Designing a minibinder for the phage PhiH1 repressor

The target is the phage PhiH1 repressor protein, from Halobacteria.

Target sequence: MRRHAEWMAHADERIVEFLADYGNHQPSQITDGLAELGPEMDYHPKYVGRRCRTLAAYGLLRNLGNGLYQVTDEGRAYLAGELDASELTRNDE

Starting binder sequence: NNNVAGMNDDEKDAYLELLWARMDKFLRSVPASAVTSAQEGAFVKLLYRYVVGEISQEELARQMTAVSGDPDLVERMLRAIFDQ

Folding the sequences together gives this model.
Amino acid sequence: MRRHAEWMAHADERIVEFLADYGNHQPSQITDGLAELGPEMDYHPKYVGRRCRTLAAYGLLRNLGNGLYQVTDEGRAYLAGELDASELTRNDE
Amino acid sequence: NNNVAGMNDDEKDAYLELLWARMDKFLRSVPASAVTSAQEGAFVKLLYRYVVGEISQEELARQMTAVSGDPDLVERMLRAIFDQ
């Protein structure tokens, strides 16, 4: 069972899972992919971008440049239920 | 009443980010079961529609209540978003 943190929105789990399953994407591509998977994952692309930046600041994603995001080892551990995301700290200066 | 009609695109973008941040903060303060992922997505889009001028603040409140079915939750959320 994944250990969700108070800093996380519902969208965050879906974003990390999508990138783990489908490879590296930009927020608009993530948005389109999530909407195809189900109506419960239908978010505005600017909001998805906001969540990607937050997820990267907490270390579950990394920005490869030009807004292309990749899941980190910590992100994969979160999805596997092996990491408590509430123990992560924000590190974007 | 936040005069969105007087904002340019950059001001609307910044305001939208602010309102989404306030909503996210509020949603962190309630049990995770109080709002579903589908409802979260709908609230996100309704705030976008408000900022771009498609709906009024009164219409925003009515439509969020229709999405949630919990008028007390929506009233608390809108106070958190707008009474800062």
């Amino acid at each position: 069972m994944r250990r969700h943190a108070e800093w996380m929105a519902h969208a965050d789990e879906r974003i990390v899972e999508f990138l783990a399953d489908y490879g590296n994407h930009q927020p608009s591509q993530i948005t389109d992919g999530l909407a195809e998977l189900g109506p419960e994952m239908d978010y505005h692309p600017k909001y998805v971008g906001r969540r990607c930046r937050t997820l990267a600041a907490y270390g579950l994603l990394r920005n490869l440049g030009n807004g292309l995001y990749q899941v980190t080892d910590e992100g994969r551990a979160y999805l596997a239920g092996e990491l408590d995301a509430s123990e992560l700290t924000r590190n974007d200066e | 009443n936040n005069n969105v009609a007087g904002m340019n695109d950059d001001e609307k973008d910044a305001y939208l980010e602010l309102l989404w941040a306030r909503m996210d903060k509020f949603l962190r303060s309630v049990p995770a079961s109080a709002v579903t992922s589908a409802q979260e997505g709908a609230f996100v889009k309704l705030l976008y529609r408000y900022v771009v001028g498609e709906i009024s603040q009164e219409e925003l409140a009515r439509q969020m209540t229709a999405v949630s079915g919990d008028p007390d939750l929506v009233e608390r959320m809108l106070r958190a978003i707008f009474d800062q």

Every structure and effect described here is a computed prediction, and none has been confirmed by experiment.

Problem: With the starting binder as the baseline, what does the helix 3 mutation Y50R do?

Solution: Predicted affinity is essentially unchanged, and the baseline keeps Y50. Neither tyrosine nor arginine makes a consistent contact with the target here, which probably explains the indifference.

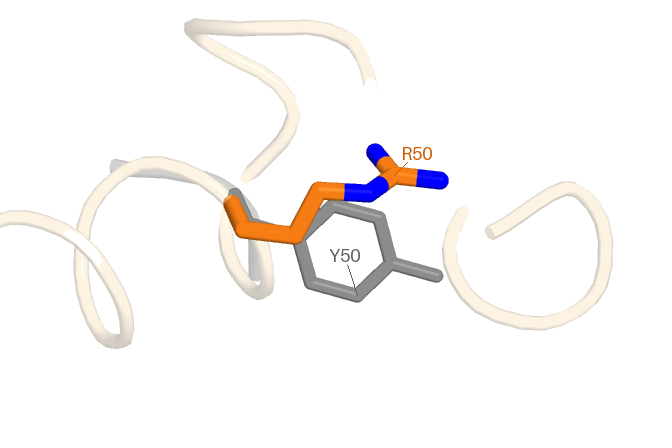
Y50R, with no target residue near enough to draw; close-ups show the old side chain in gray, the new one in orange and target residues in blue. These views use one predicted model apiece and draw its polar contacts as dashes; some don't hold up in repeat predictions, and the text doesn't count them.

Problem: How does the binder fare when Y48A replaces a helix 3 tyrosine with alanine?

Solution: The modelled interaction gets much stronger, and this variant becomes the baseline. Y48 rests against target H44, whereas alanine hardly reaches it. Elsewhere, binder A32 gains a backbone hydrogen bond to target H10, and binder K45 stops packing against target Y43. The large ring may have crowded H44 and kept the binder from settling into place.

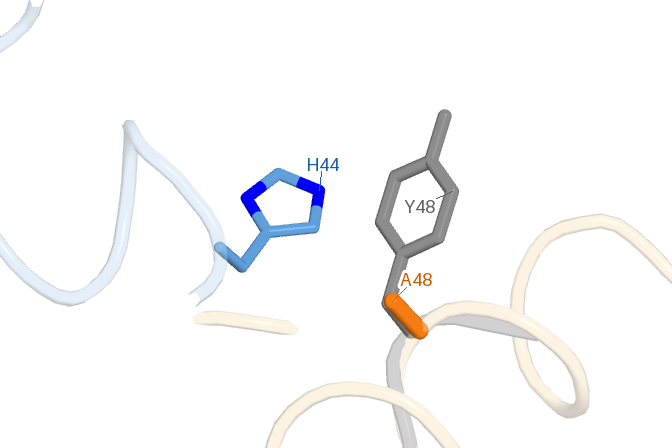
Y48A beside target H44.

Problem: A38S adds a hydroxyl group early in helix 3. What follows?

Solution: The calculation shows no real preference, so A38 stays. Both side chains lie against target E40, and the hydroxyl finds no new hydrogen-bond partner on the target.

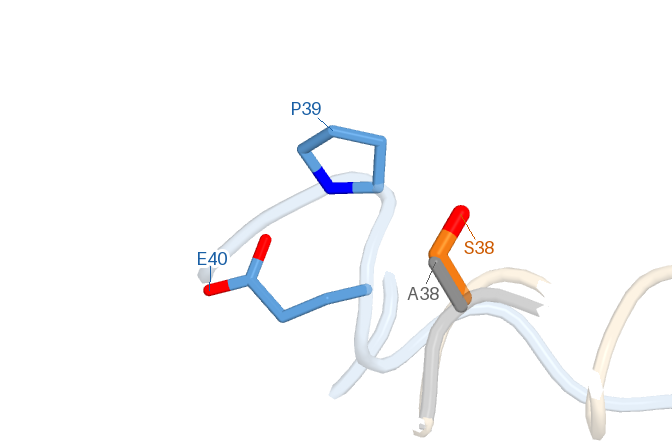
A38S with target P39 and E40.

Problem: What is the effect of reversing a charge in helix 2 with D24R?

Solution: Predicted affinity decreases sharply. In the baseline, D24 forms salt bridges with target R50 and R51, and both packs against and hydrogen-bonds to target Y47. The variant cannot be placed reliably on the target, so its contacts are unknown, but an arginine here would presumably be repelled by the arginines that attract aspartate.

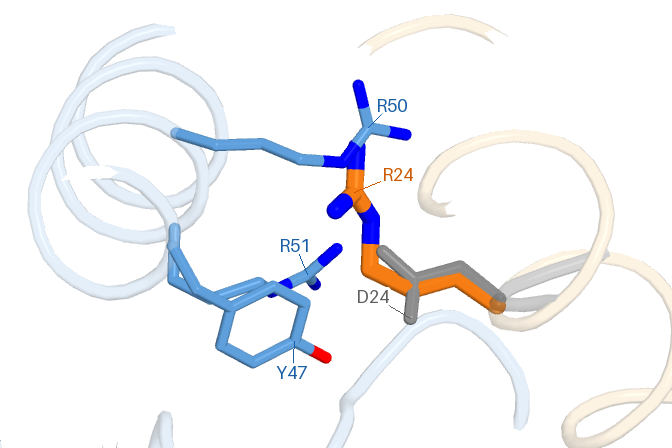
D24R laid onto the baseline's pose, with target Y47, R50 and R51.

Problem: A48Q puts glutamine in helix 3. How does this compare with the baseline?

Solution: It is strongly disfavored by the calculation. Glutamine packs against target H44, which alanine only grazes. Since tyrosine and glutamine both make this contact and both do far worse than alanine, the likely issue is their size, whether the side chain is aromatic or not.

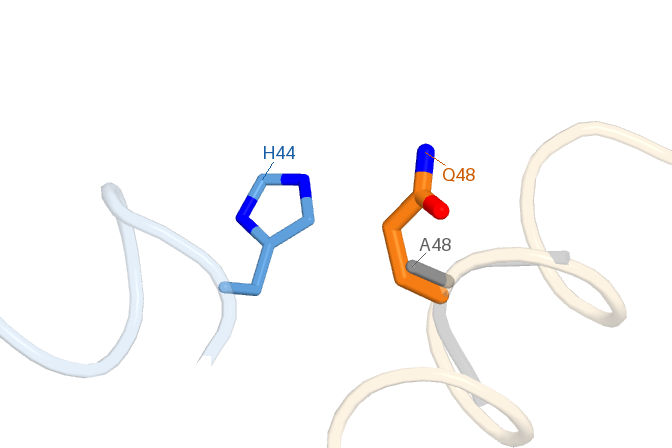
A48Q next to target H44.

Problem: What happens when W20S exchanges the helix 2 tryptophan for serine?

Solution: The modelled interaction gets much weaker. W20 spreads its broad ring system against target H44, K46 and Y47. No dependable bound arrangement emerges for the variant, plausibly because serine is far too small to cover that surface.

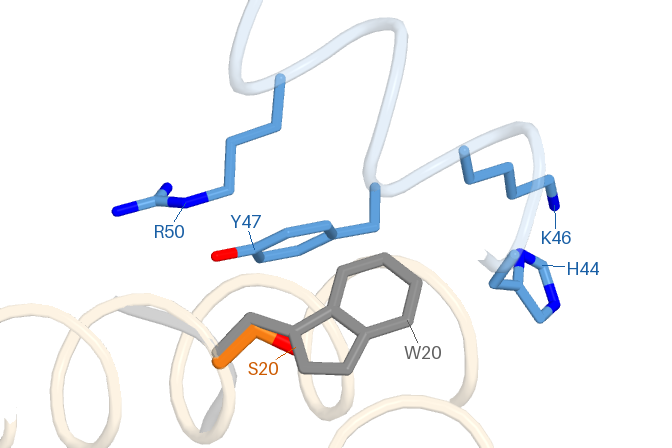
W20S superimposed on the baseline's pose, with target H44, K46, Y47 and R50.

Problem: S37A removes a hydroxyl near the start of helix 3. What is the result?

Solution: Predicted affinity holds about level, and S37 is retained. Serine's side chain hydrogen-bonds to target Y43 and to the backbone of target E40. Alanine gives up those bonds but still sits against target H10 and bonds to Y43 through its own backbone. The hydroxyl apparently adds little net benefit, perhaps because it must shed water to make its bonds.

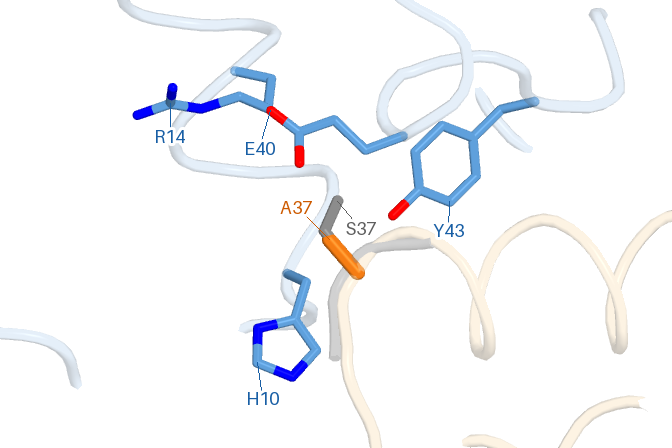
S37A among target H10, R14, E40 and Y43.

Problem: How does a variant carrying both A21Q in helix 2 and S37R in helix 3 perform?

Solution: The pair causes a large decrease in predicted affinity. Binder position 21 only brushes target R50, before and after. R37 loses serine's contacts and brings a positive charge near target R14, while binder A32 loses its bond to target H10 and binder E40 comes away from target A9. Repulsion and crowding at position 37 are plausible causes, though this variant cannot separate the two mutations.

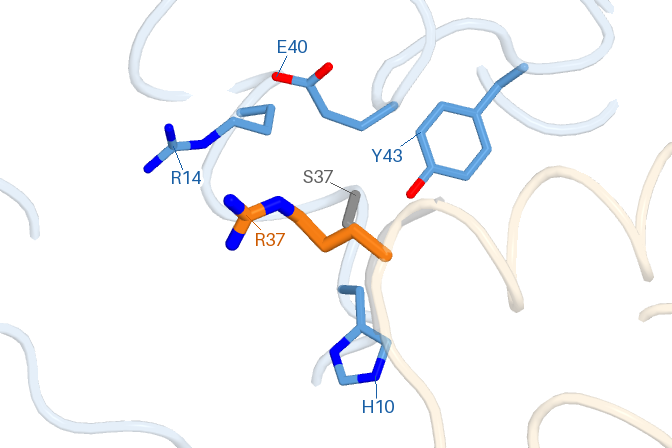
S37R with target H10, R14, E40 and Y43.

Problem: What does S37L, an uncharged substitution at the same helix 3 site, do alone?

Solution: The calculation heavily disfavors it. Leucine presses against target H10, R14, E40 and Y43 but makes none of serine's hydrogen bonds. Also lost are binder E17's salt bridge to target R50, binder A32's bond to target H10 and binder E40's packing against target A9. Because alanine is tolerated, bulk that displaces the binder seems a better explanation than the missing hydroxyl.

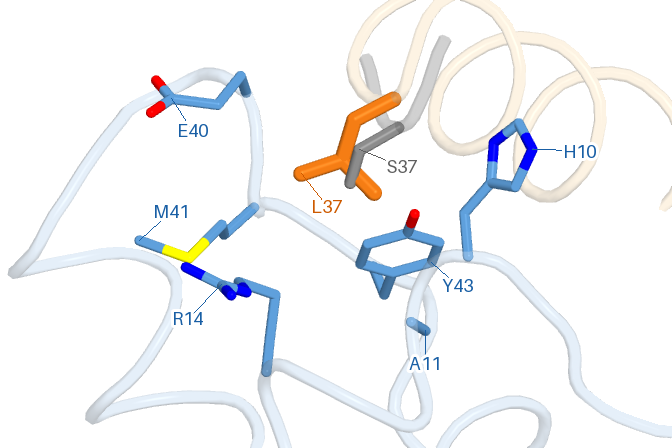
S37L surrounded by target H10, A11, R14, E40, M41 and Y43.

Problem: W20D introduces an acidic residue into helix 2. How does the prediction respond?

Solution: Predicted affinity falls steeply, and the variant's position on the target is uncertain. Aspartate might seem a match for target K46, but it cannot reproduce tryptophan's packing against that residue and target H44 and Y47. Together with W20S, this suggests that the site needs a large contact surface.

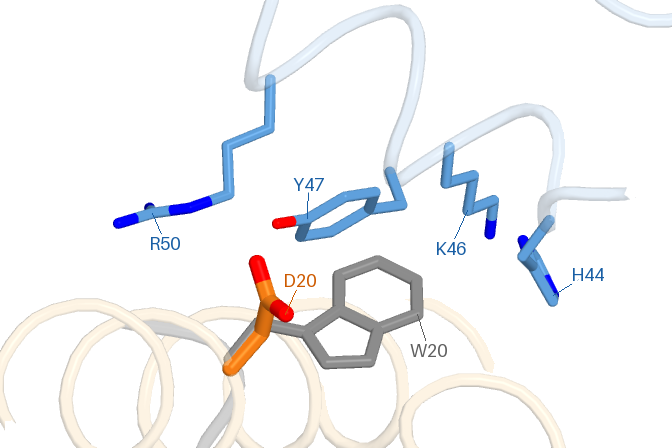
W20D overlaid on the baseline's pose, with target H44, K46, Y47 and R50.

Problem: What comes of swapping one hydrophobic helix 2 residue for another with M23L?

Solution: The modelled interaction is about as strong as before, and M23 remains. Methionine only skims target Y47, and leucine has no lasting target contact. Binder K45 and A48 pick up packing against target H44, without evident benefit.

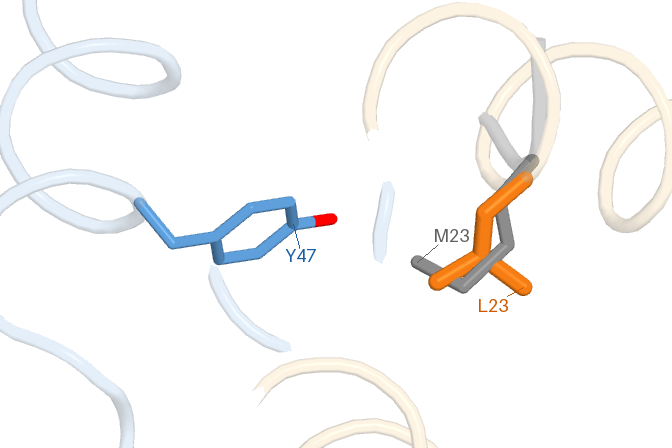
M23L near target Y47.

Problem: W20Y changes the kind of aromatic ring in helix 2. What is the outcome?

Solution: The modelled interaction gets weaker, though less so than with serine or aspartate. Tyrosine still lies against target K46 and Y47 but no longer against H44, which binder V44 and A48 now contact. Binder D13 trades its salt bridge with K46 for packing, binder R28 leaves target E6, and binder S37 loses its backbone bond to target Y43. The smaller ring appears to do only part of tryptophan's job.

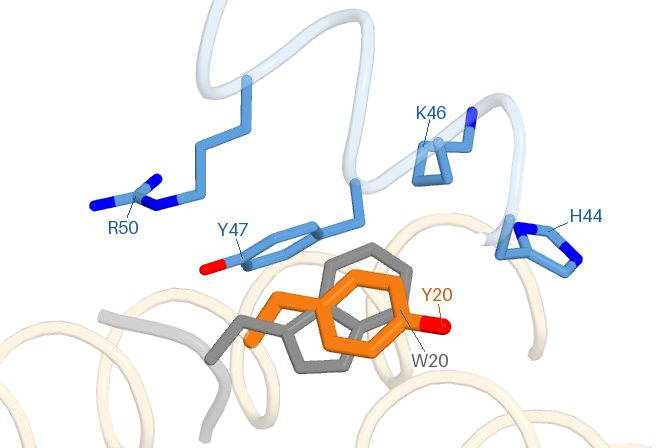
W20Y with target H44, K46, Y47 and R50.

Problem: How does the helix 2 mutation E17L, from acidic to hydrophobic, affect the design?

Solution: Predicted affinity decreases greatly. E17 forms salt bridges with target R50 and R53, whereas leucine merely leans on R50. As at binder position 24, this basic stretch of the target seems to call for a negative charge.

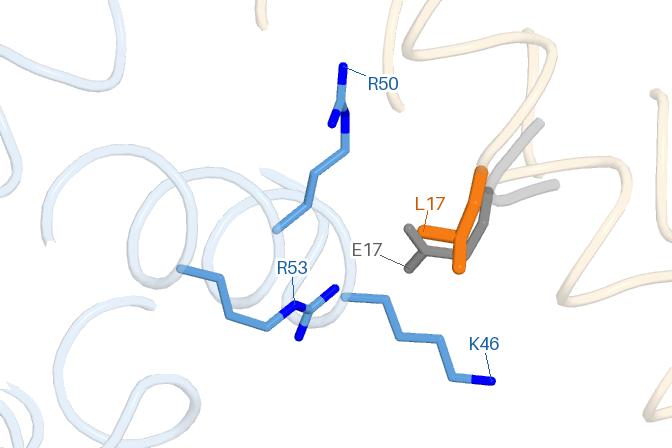
E17L facing target K46, R50 and R53.

Problem: A32R places arginine in the loop between helices 2 and 3. What does it change?

Solution: Predicted affinity increases, and A32R joins Y48A in the baseline. Arginine preserves alanine's packing against target H4 and its backbone hydrogen bond to target H10. It adds packing against H10, a hydrogen bond to the backbone of target M8 and a salt bridge with target E13. The long, positive side chain probably helps by reaching partners beyond alanine's range.

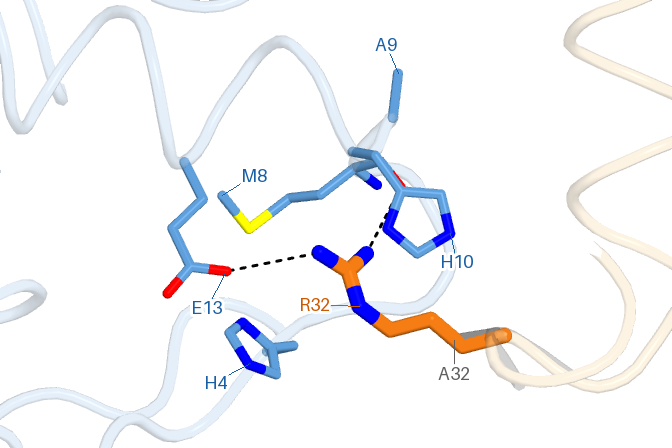
A32R with target H4, M8, A9, H10 and E13.

Problem: What happens when R28G in helix 2 is combined with V30I in the following loop?

Solution: The variant is favored by the calculation, and both mutations enter the baseline. R28 lies against target E6 and W7, while glycine scarcely meets E6. Neither valine nor isoleucine at binder position 30 contacts the target consistently, and binder S37 stops packing against target H10. These contacts do not explain the gain, and neither mutation can be credited alone.

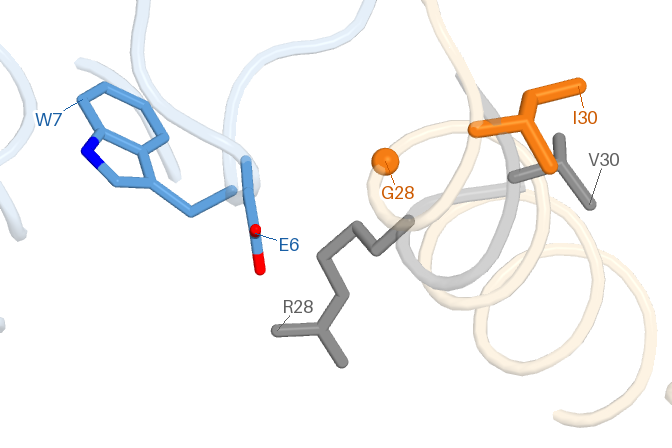
R28G and V30I with target E6 and W7.

Problem: Against this baseline, how does V44P in helix 3 fare?

Solution: The modelled interaction weakens. Proline packs against target Y47 just as valine does, but binder S37 loses its backbone bond to target Y43, and binder E40 loses both its hydrogen bond and its packing there. New packing of binder M23 against Y47 and of S37 against target H10 does not compensate. Proline lacks a backbone amide hydrogen and may distort the helix that presents S37 and E40.

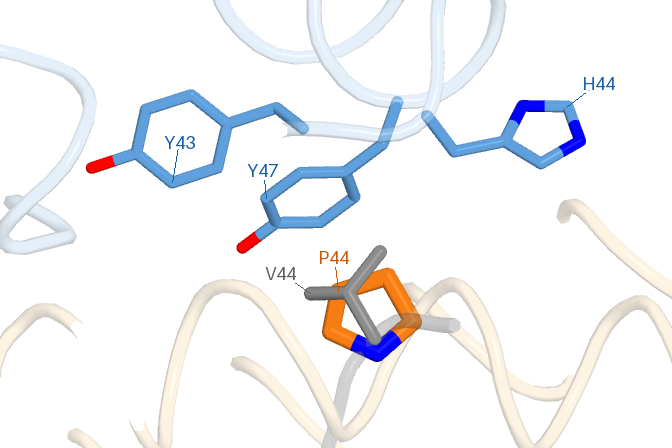
V44P beside target Y43, H44 and Y47.

Problem: What is the effect of E40I in the binder's helix 3?

Solution: Predicted affinity decreases. The glutamate fits against target A9, H10 and Y43, hydrogen-bonding to Y43 and to the backbone of target H10 and A11. Isoleucine keeps only the packing against H10. Binder E17 also loses its salt bridge to target R50, and binder V35 and S37 lose their backbone bonds to H10 and Y43, respectively. The carboxylate likely anchors this region in a way that a hydrocarbon cannot.

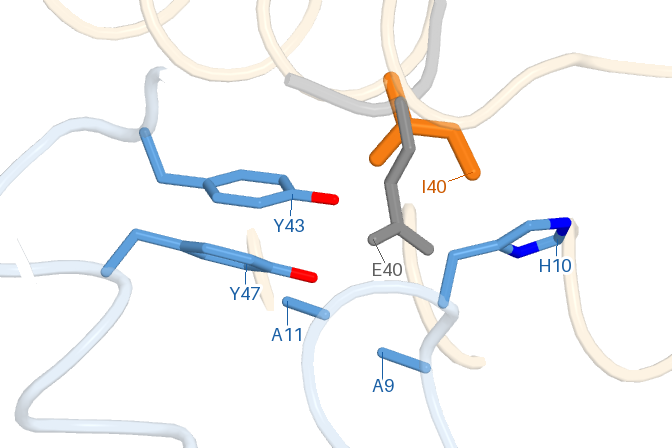
E40I among target A9, H10, A11, Y43 and Y47.

Problem: S37N brings an amide side chain to helix 3. Where does this variant stand?

Solution: It roughly ties with the baseline in the calculation, so S37 stays. Asparagine drops the bond to the backbone of target E40 but keeps those to target Y43. It also packs against target H10 and R14, hydrogen-bonding to R14 and the H10 backbone. A compact polar residue evidently fits, although its extra contacts bring no clear advantage.

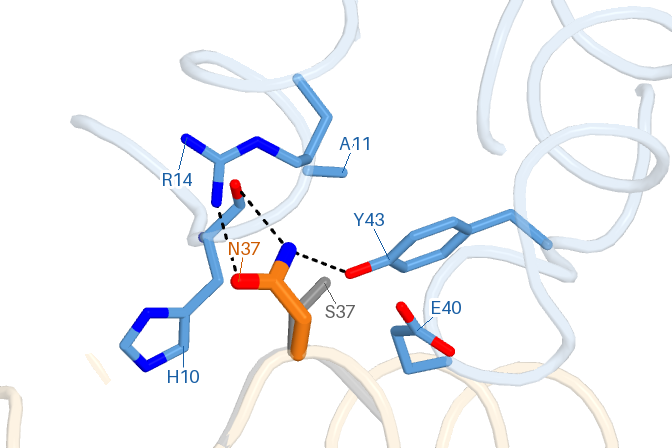
S37N with target H10, A11, R14, E40 and Y43.

Problem: What results from pairing V35Q in the loop with V44M in helix 3?

Solution: This combination is disfavored by the calculation. V35 makes a backbone hydrogen bond to target H10, while Q35 has no persistent target contact. M44 maintains valine's packing against target Y47. Binder S37 gains packing against H10, and binder K45 settles against target D42 and Y43 but loses its bond to the D42 backbone. The lost hydrogen bonds may account for the result, though either mutation could be responsible.

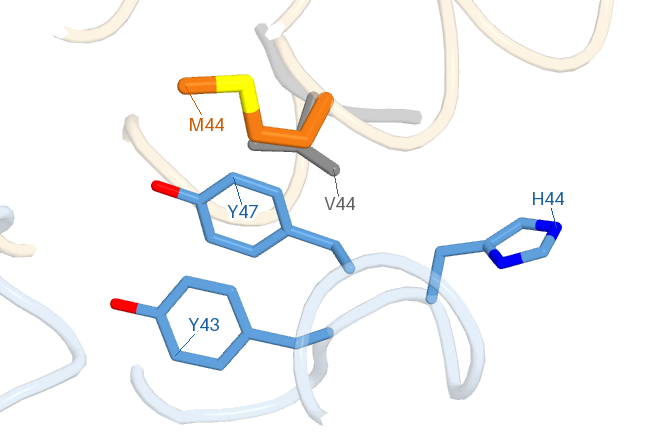
V44M near target Y43, H44 and Y47.

The best design overall carries R28G, V30I, A32R and Y48A. Its predicted affinity is far higher than that of the starting binder, and its interface is modelled with confidence.

Final binder sequence: NNNVAGMNDDEKDAYLELLWARMDKFLGSIPRSAVTSAQEGAFVKLLARYVVGEISQEELARQMTAVSGDPDLVERMLRAIFDQ

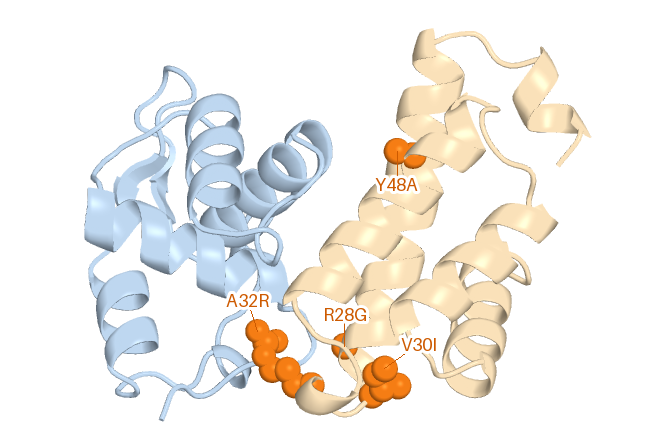
The whole final complex, with the target in pale blue, the binder in pale orange and side chains that differ from the start as orange spheres.

Against this target, the predictions favor a binder whose helix 2 sets acidic residues around a large aromatic one. Binder D13 pairs with target K46, binder E17 with target R50 and R53, and binder D24 with target R50 and R51. Among them, binder W20 covers target H44, K46, Y47 and R50. Tyrosine is only a partial substitute for it, and small residues at 20, leucine at 17 or a positive charge at 24 carry large predicted penalties.

In the loop and helix 3, the calculation favors arginine at binder position 32 to reach target E13, and glutamate at binder position 40 to bond with target Y43 and the backbone of target H10 and A11. The best design also keeps binder V35's backbone bond to target H10, binder V44 against target Y47 and binder K45 paired with target D42, and it includes G28 and I30, which are supported only as a pair.

Finally, the predictions favor leaving room. Binder position 48 does best as alanine opposite target H44, and binder position 37 accepts serine, alanine or asparagine. They argue against bulky side chains at either site, against proline at binder position 44, and against trading the glutamate at binder position 40 for a hydrophobic residue.